# Nanobody substitutions against a cyanobacterial PIN domain

The target is a PIN domain-containing protein from Cyanophyceae.

Target sequence: MNQVIILDTGPLGLVTNPKLSPESIECARWLQNHINSGSRVIIPEIADYEVRRELLRANKIKGIARLDDLAKFLEYLPITTTAMQKAA

Starting nanobody, numbered sequentially along the chain: QVQLQESGGGLVQAGGSLRLSCAASGSIDSDDSMGWYRQAPGKEREFVAAIIFLGLMNYRDSVKGRFTISRDNAKNTVYLQMNSLKPEDTAVYYCAADESPRDLEYDYWGQGTQVTVSS

This is the structural model for those sequences.
Amino acid sequence: MNQVIILDTGPLGLVTNPKLSPESIECARWLQNHINSGSRVIIPEIADYEVRRELLRANKIKGIARLDDLAKFLEYLPITTTAMQKAA
Amino acid sequence: QVQLQESGGGLVQAGGSLRLSCAASGSIDSDDSMGWYRQAPGKEREFVAAIIFLGLMNYRDSVKGRFTISRDNAKNTVYLQMNSLKPEDTAVYYCAADESPRDLEYDYWGQGTQVTVSS
Repeated sequence: MNQVIILDTGPLGLVTNPKLSPESIECARWLQNHINSGSRVIIPEIADYEVRRELLRANKIKGIARLDDLAKFLEYLPITTTAMQKAA
Repeated sequence: QVQLQESGGGLVQAGGSLRLSCAASGSIDSDDSMGWYRQAPGKEREFVAAIIFLGLMNYRDSVKGRFTISRDNAKNTVYLQMNSLKPEDTAVYYCAADESPRDLEYDYWGQGTQVTVSS
């Protein structure tokens, strides 16, 4: 089953959270299953920005490292001009 | 500082198997990325497999189903089990590790181990 999966702030935040929880573990297993099935799993830059901002605010250095790993590990979708203009 | 030492390379006939090992010394934890890259003569170094936090694993498409990455955190060692080897798998295989306690730059690399697959 090949799908395009967009990791919005919810799943992205769960997987990068350094606090180990059942929800984070289940999210990681869900993510691994999609990777194994050949699905395109994509991180939007806006979701990266929102999760990164919260991780930085809370001084979650390990979470930042996880987010960086995922951004290299998965496909990354840069912010479009329209999205950046509205975020300003 | 991290030092990486690969082992397990060698000469094998097509269809055969090899298991590569990469022992890490120094400050490495289960959350650090470790992986395998390879470089054939006259070609660019290419990604083979990686394992990151929570045990998430990814593979180059051409090796999926044939290669398996795993990690023994107690030994700070990552493995690459290579089955159904093909001549195009011939390359120097490098272990890499990403240590990033507060630094986005990393890239510790081993010296490489030669894998040669003969037809």

All structures and binding changes here come from a model's prediction of each variant's interface, not from measurement.

## I52D + F53H

With the starting nanobody as the template, I52D + F53H in CDR2 is predicted to be very harmful. I52 normally rests against target F73, and F53 against target V15, R66, D69 and L70. The mutant cannot be placed reliably, but charge and polarity probably suit this largely hydrophobic patch poorly.

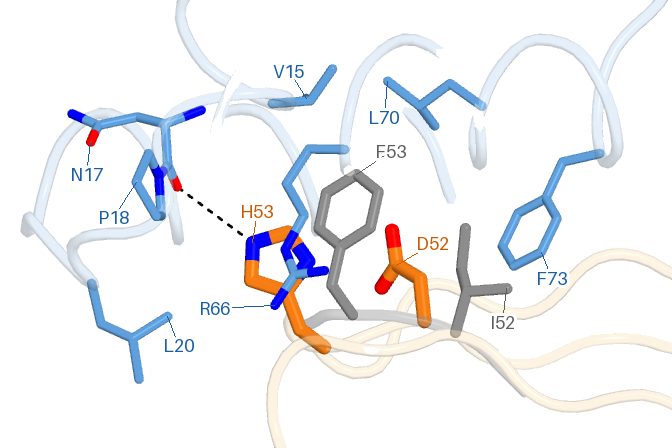
I52D + F53H near target V15, R66, L70 and F73, with old side chains gray, new ones orange and target residues blue. The close-ups each come from a single predicted structure, whose polar contacts are dashed; the description keeps to bonds found in a majority of the models.

## I52E + F53L

I52E + F53L also ranks far worse, again without a dependable binding mode. Leucine keeps position 53 hydrophobic, so suspicion falls on the carboxylate at 52, beside target F73, although losing the F53 ring may matter too.

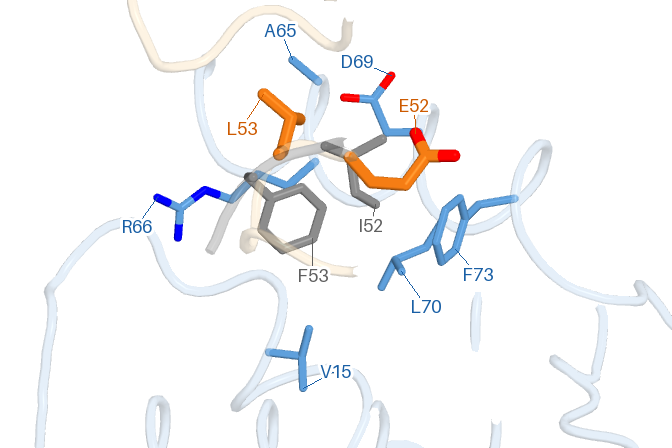
I52E + F53L laid onto the template's pose, near target V15, R66, L70 and F73.

## G55K + N58D

Predicted binding is reduced by G55K + N58D. In the template, G55 only grazes target Q32, while N58 lies against target F73. The mutant's placement is uncertain; a side chain at 55 could strain CDR2, or an acid at 58 could sit badly beside the aromatic ring.

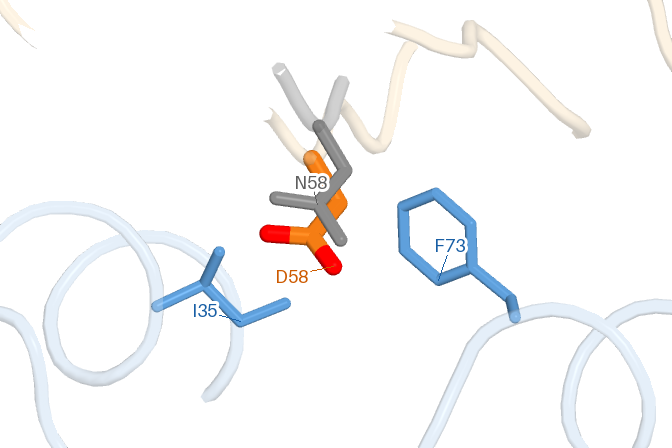
N58D beside target I35 and F73.

## G55L + L104I

G55L + L104I ranks worse than the template. G55 and the CDR3 residue L104 make only glancing contact, with target Q32 and D68 respectively, and the mutant has no trustworthy pose. The contacts do not explain this loss.

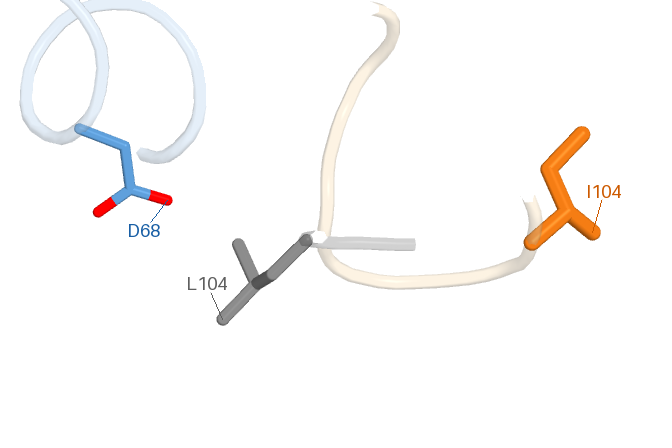
L104I laid onto the template's pose, near target D68.

## N58K + P101G

N58K + P101G is predicted to strengthen binding and becomes the template. K58 keeps asparagine's packing against target F73 and adds a hydrogen bond to that residue's backbone. Where P101 has no stable contact, G101 hydrogen-bonds through its backbone to target D69. That makes chemical sense, since glycine has the amide NH that proline lacks. Either substitution, or both, could account for the gain.

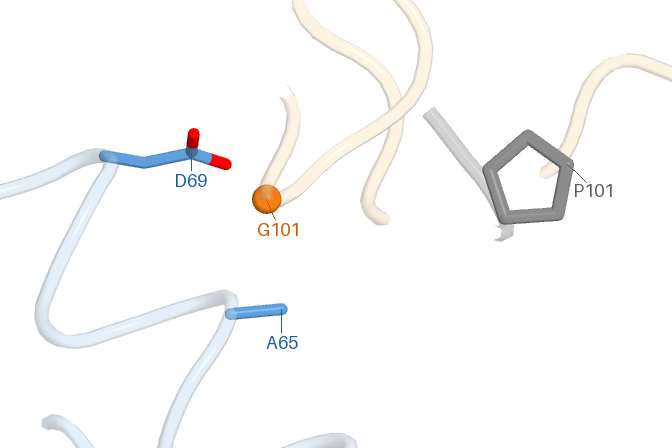
P101G near target A65 and D69, with the old binder laid onto the new pose.

## K58L + S100Y

K58L + S100Y is predicted to be harmful. L58 lies against target F73 and L74 but cannot make lysine's hydrogen bond, and Y100 trades serine's bond to target D69 for a brush with A65. Target F73 also gains binder F47 as a neighbor and loses binder L56. The new nonpolar contacts apparently fail to repay the lost polar ones.

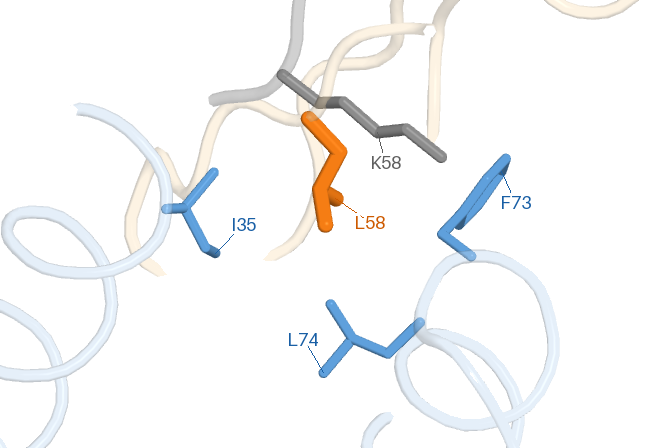
K58L with target I35, F73 and L74.

## D103G

Predicted binding is greatly improved by D103G, which is carried forward. D103 hardly reaches target K72, whereas G103 makes a backbone hydrogen bond to target D69. Binder L104 now settles against D69 as binder F53 leaves it. Farther away, binder D31 adds packing against target R66, and framework K64 bonds to the backbone of target I35. Removing a negative charge near target D68 and D69 while freeing the backbone probably lets CDR3 close around the D69 carboxylate.

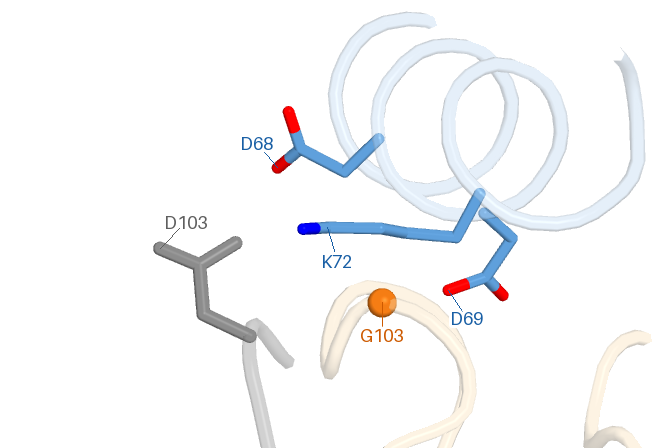
D103G near target D68, D69 and K72, with the old binder laid onto the new pose.

## G103R + L104D

G103R + L104D ranks far below the new template. R103 loses the bond to target D69 and only skims K72. L104, which in the template lies across target D69, K72 and F73, gives way to an aspartate with just a backbone hydrogen bond to K72. Binder G101 also releases D69, and binder D98 ends up close to that like charge, suggesting a rearranged loop.

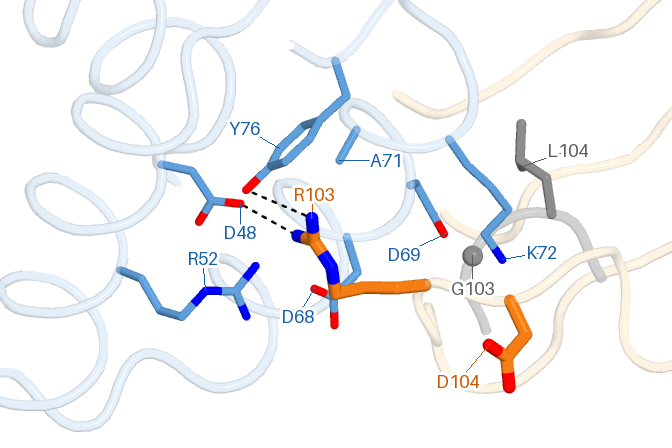
G103R + L104D near target D68, D69, A71 and K72.

## G101K

G101K alone is predicted to weaken binding sharply. Lysine might seem a good match for an acidic surface, yet it merely brushes target A65 and D68, and the backbone bonds from binder 101 and R102 to target D69 both disappear. Binder S33 picks up a bond to D69, evidently a poor replacement. Position 101 seems to need glycine's small size or conformational freedom more than a complementary charge.

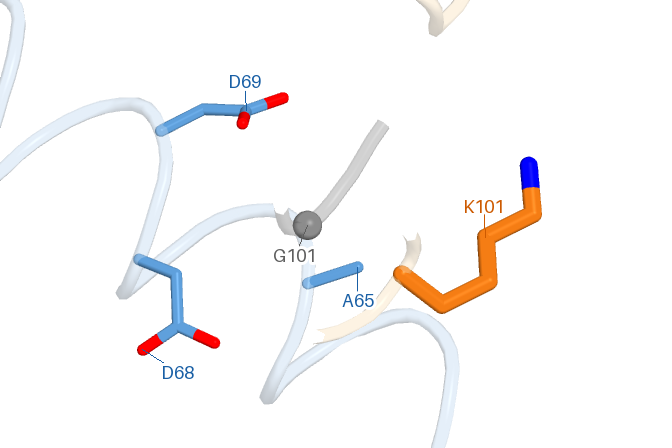
G101K with target A65, D68 and D69.

## S100D + G101S

S100D + G101S is predicted to be very harmful. D100 gives up serine's hydrogen bond to target D69 and finds no steady partner, while S101 rests against target D68. The backbone bonds from binder 101, 102 and 103 to D69 are all lost. Charge repulsion at 100 and reduced flexibility at 101 are both plausible causes.

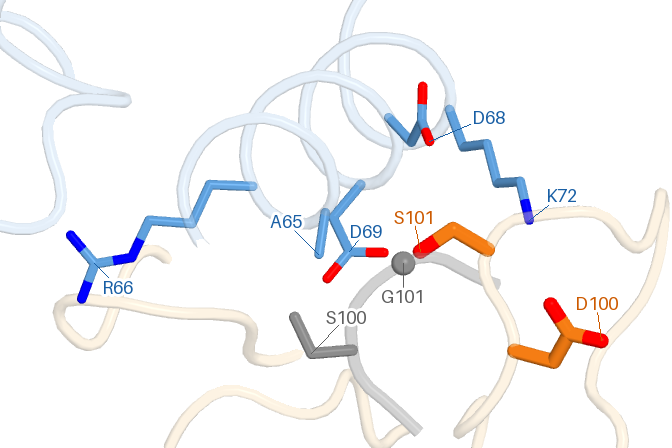
S100D + G101S near target A65, R66, D68 and D69.

## M57T + L104R

M57T + L104R ranks worse. T57 keeps the backbone hydrogen bond to target Q32 but loses methionine's packing there. R104 abandons leucine's seat and scarcely meets target K72, whose charge it shares, and binder G101 lets go of target D69. The larger disturbance is in CDR3, though this mutant does not separate the two effects.

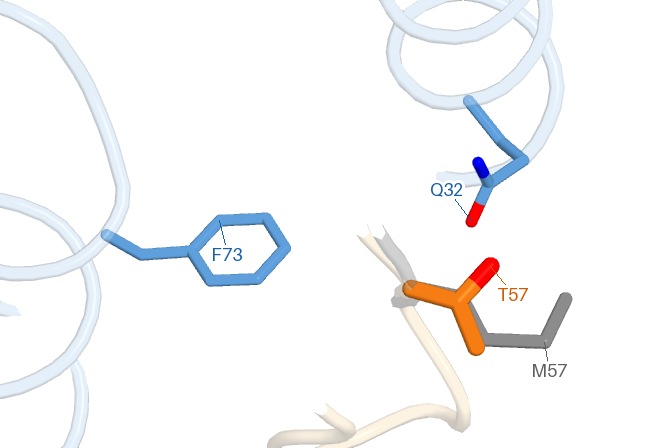
M57T near target Q32 and F73.

## E99L + G101S

Predicted binding is much reduced with E99L + G101S. E99 has only marginal contact with target D69, and L99 has no stable contact at all. S101 grazes target A65 and D68, and binder residues 101 to 103 again lose their bonds to D69. Seeing this in both G101S mutants suggests that even a small side chain upsets the turn.

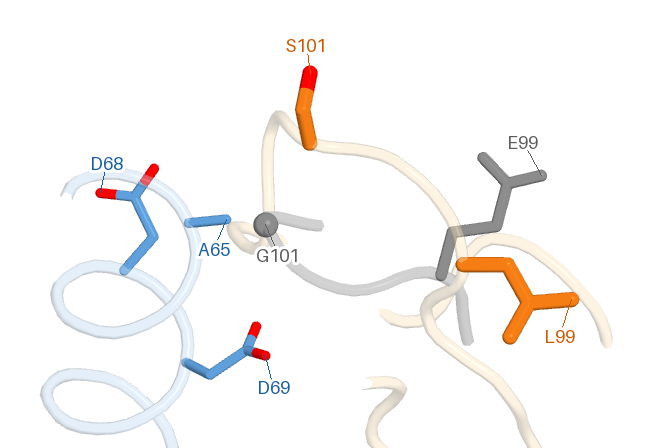
E99L + G101S near target A65, D68 and D69.

## S100M + G101Y

S100M + G101Y ranks far worse than the template. Both larger side chains find partners, M100 at target A65 and R66 and Y101 at target I61, and binder D31 gains a salt bridge to target K62. However, binder 100, 101 and 102 lose their hydrogen bonds to target D69, which appear to be worth more than the added contact.

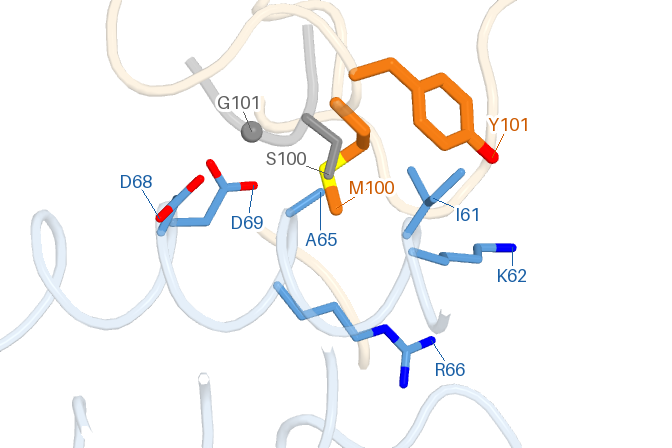
S100M + G101Y with target I61, K62, A65, R66 and D69.

## L104Y

L104Y is predicted to weaken binding. Tyrosine makes only slight contact with target K72, where leucine covers D69, K72 and F73, and binder R102 and G103 lose their backbone bonds to D69. The longer, rigid ring probably cannot fit where leucine does, which would make L104 a brace for the neighboring turn.

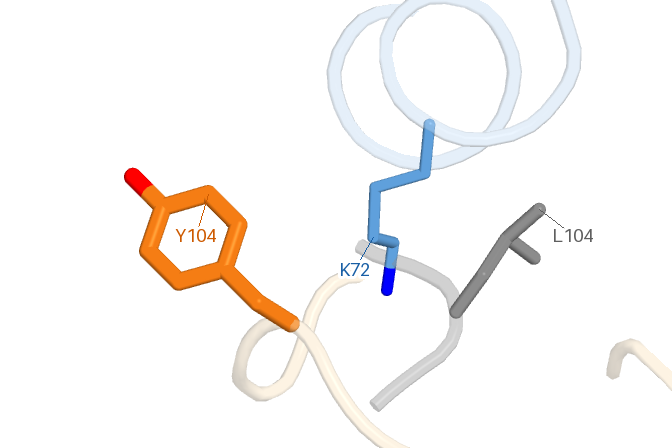
L104Y beside target K72, with the old binder laid onto the new pose.

## D31H + L54Q

D31H + L54Q is predicted to be strongly harmful. In CDR1, H31 stays against target K62 but loses aspartate's packing and salt bridge with target R66. Q54 exchanges leucine's packing against target V15 for a hydrogen bond to its backbone, and contacts target L20 and A28. The cost may lie in the missing ion pair, in an amide among nonpolar side chains, or in both.

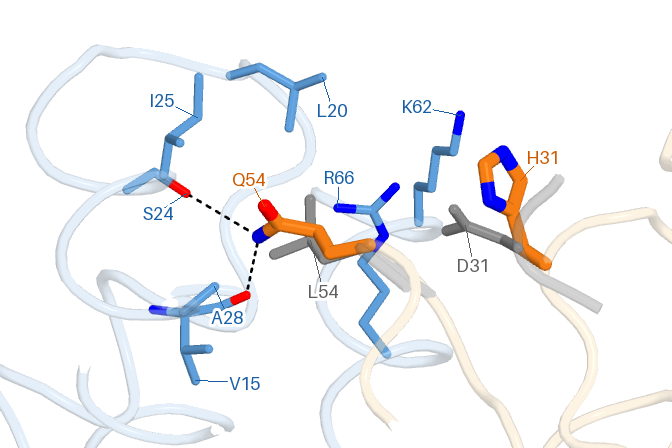
D31H + L54Q with target V15, L20, A28, K62 and R66.

## F53L + G101R

F53L + G101R ranks far worse. L53 still meets target R66 and L70 but no longer reaches V15. R101 only skirts target D68, and binder 101 and 102 lose their bonds to target D69. The resemblance to G101K suggests that arginine could explain much of the drop, leaving the cost of F53L uncertain.

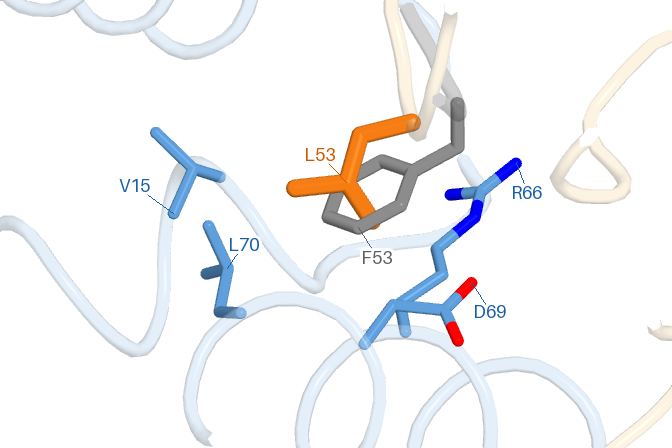
F53L with target V15, R66, D69 and L70.

## R102Y + L104D

Predicted binding falls steeply with R102Y + L104D. Y102 has just a light contact with target K72, D104 has no lasting contact, and binder 101 to 103 no longer bond to target D69. Binder D98 gains a salt bridge to K72 but also approaches the negative D69. As in the other L104D mutant, putting an acid in leucine's place may help dislodge the loop.

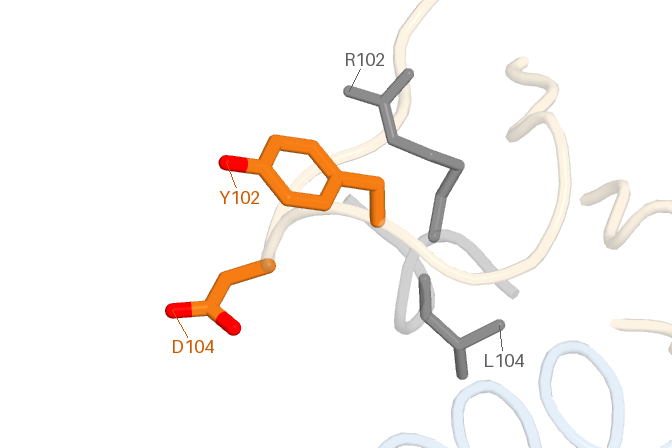
R102Y + L104D, with the old binder laid onto the new pose.

## A50N + M57V

A50N + M57V is predicted to be helpful, and the mutant becomes the template. A50 falls almost short of target F73, whereas the longer N50 lies against it. V57 gives up methionine's packing against target Q32 but retains the backbone hydrogen bond. Fuller coverage of F73 is a plausible source of the gain, though valine's preference for an extended backbone could also contribute.

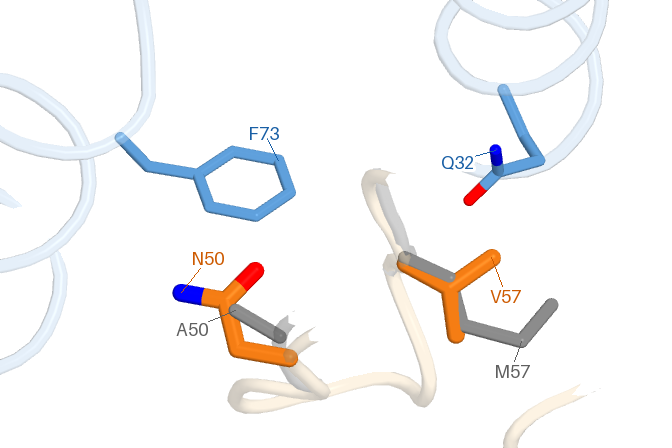
A50N + M57V with target Q32 and F73.

## L56Q + L104K

L56Q + L104K is predicted to weaken binding severely. In the template, L56 nestles among target A28, L31, Q32 and F73, and L104 spans target D69, K72 and F73. The mutant cannot be positioned with confidence, but making both leucines polar presumably strips away much of the hydrophobic cover around F73.

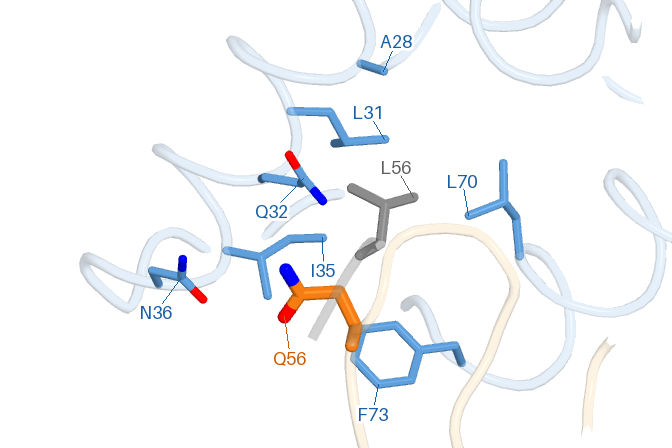
L56Q among target A28, L31, Q32, I35 and F73.

## The final design and what this target wants

The best design carries A50N + M57V + N58K + P101G + D103G. It ranks far better than the start, and its interface is predicted with confidence.

Final sequence: QVQLQESGGGLVQAGGSLRLSCAASGSIDSDDSMGWYRQAPGKEREFVANIIFLGLVKYRDSVKGRFTISRDNAKNTVYLQMNSLKPEDTAVYYCAADESGRGLEYDYWGQGTQVTVSS

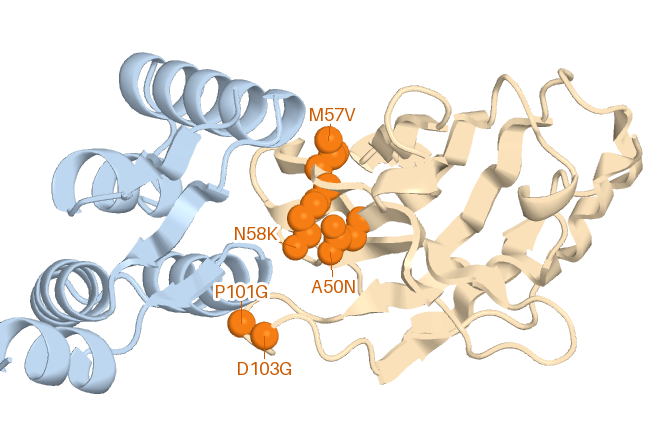
The final complex, with the target pale blue, the binder pale orange and side chains that differ from the start as orange spheres.

On this mostly helical site, the predictions favor a hydrophobic CDR2, with I52, F53, L54 and L56 covering target V15, A28, L31, L70 and F73. Polar side chains fit at its edges: binder N50 and K58 against target F73, with lysine also bonding to its backbone, and the acidic binder D31 paired with target R66. Binder position 57 holds target Q32 through its main chain, and valine serves there.

In CDR3, the predictions favor backbone recognition of target D69 by binder residues 101 to 103, with glycine at 101 and 103 and leucine at 104 lying across target D69, K72 and F73. They disfavor a side chain at 101, even a positive one, aspartate at 103, and tyrosine at 104. On the less direct evidence of paired substitutions, they also disfavor charge at 104, replacing G55 or S100, and polar residues at the hydrophobic CDR2 positions.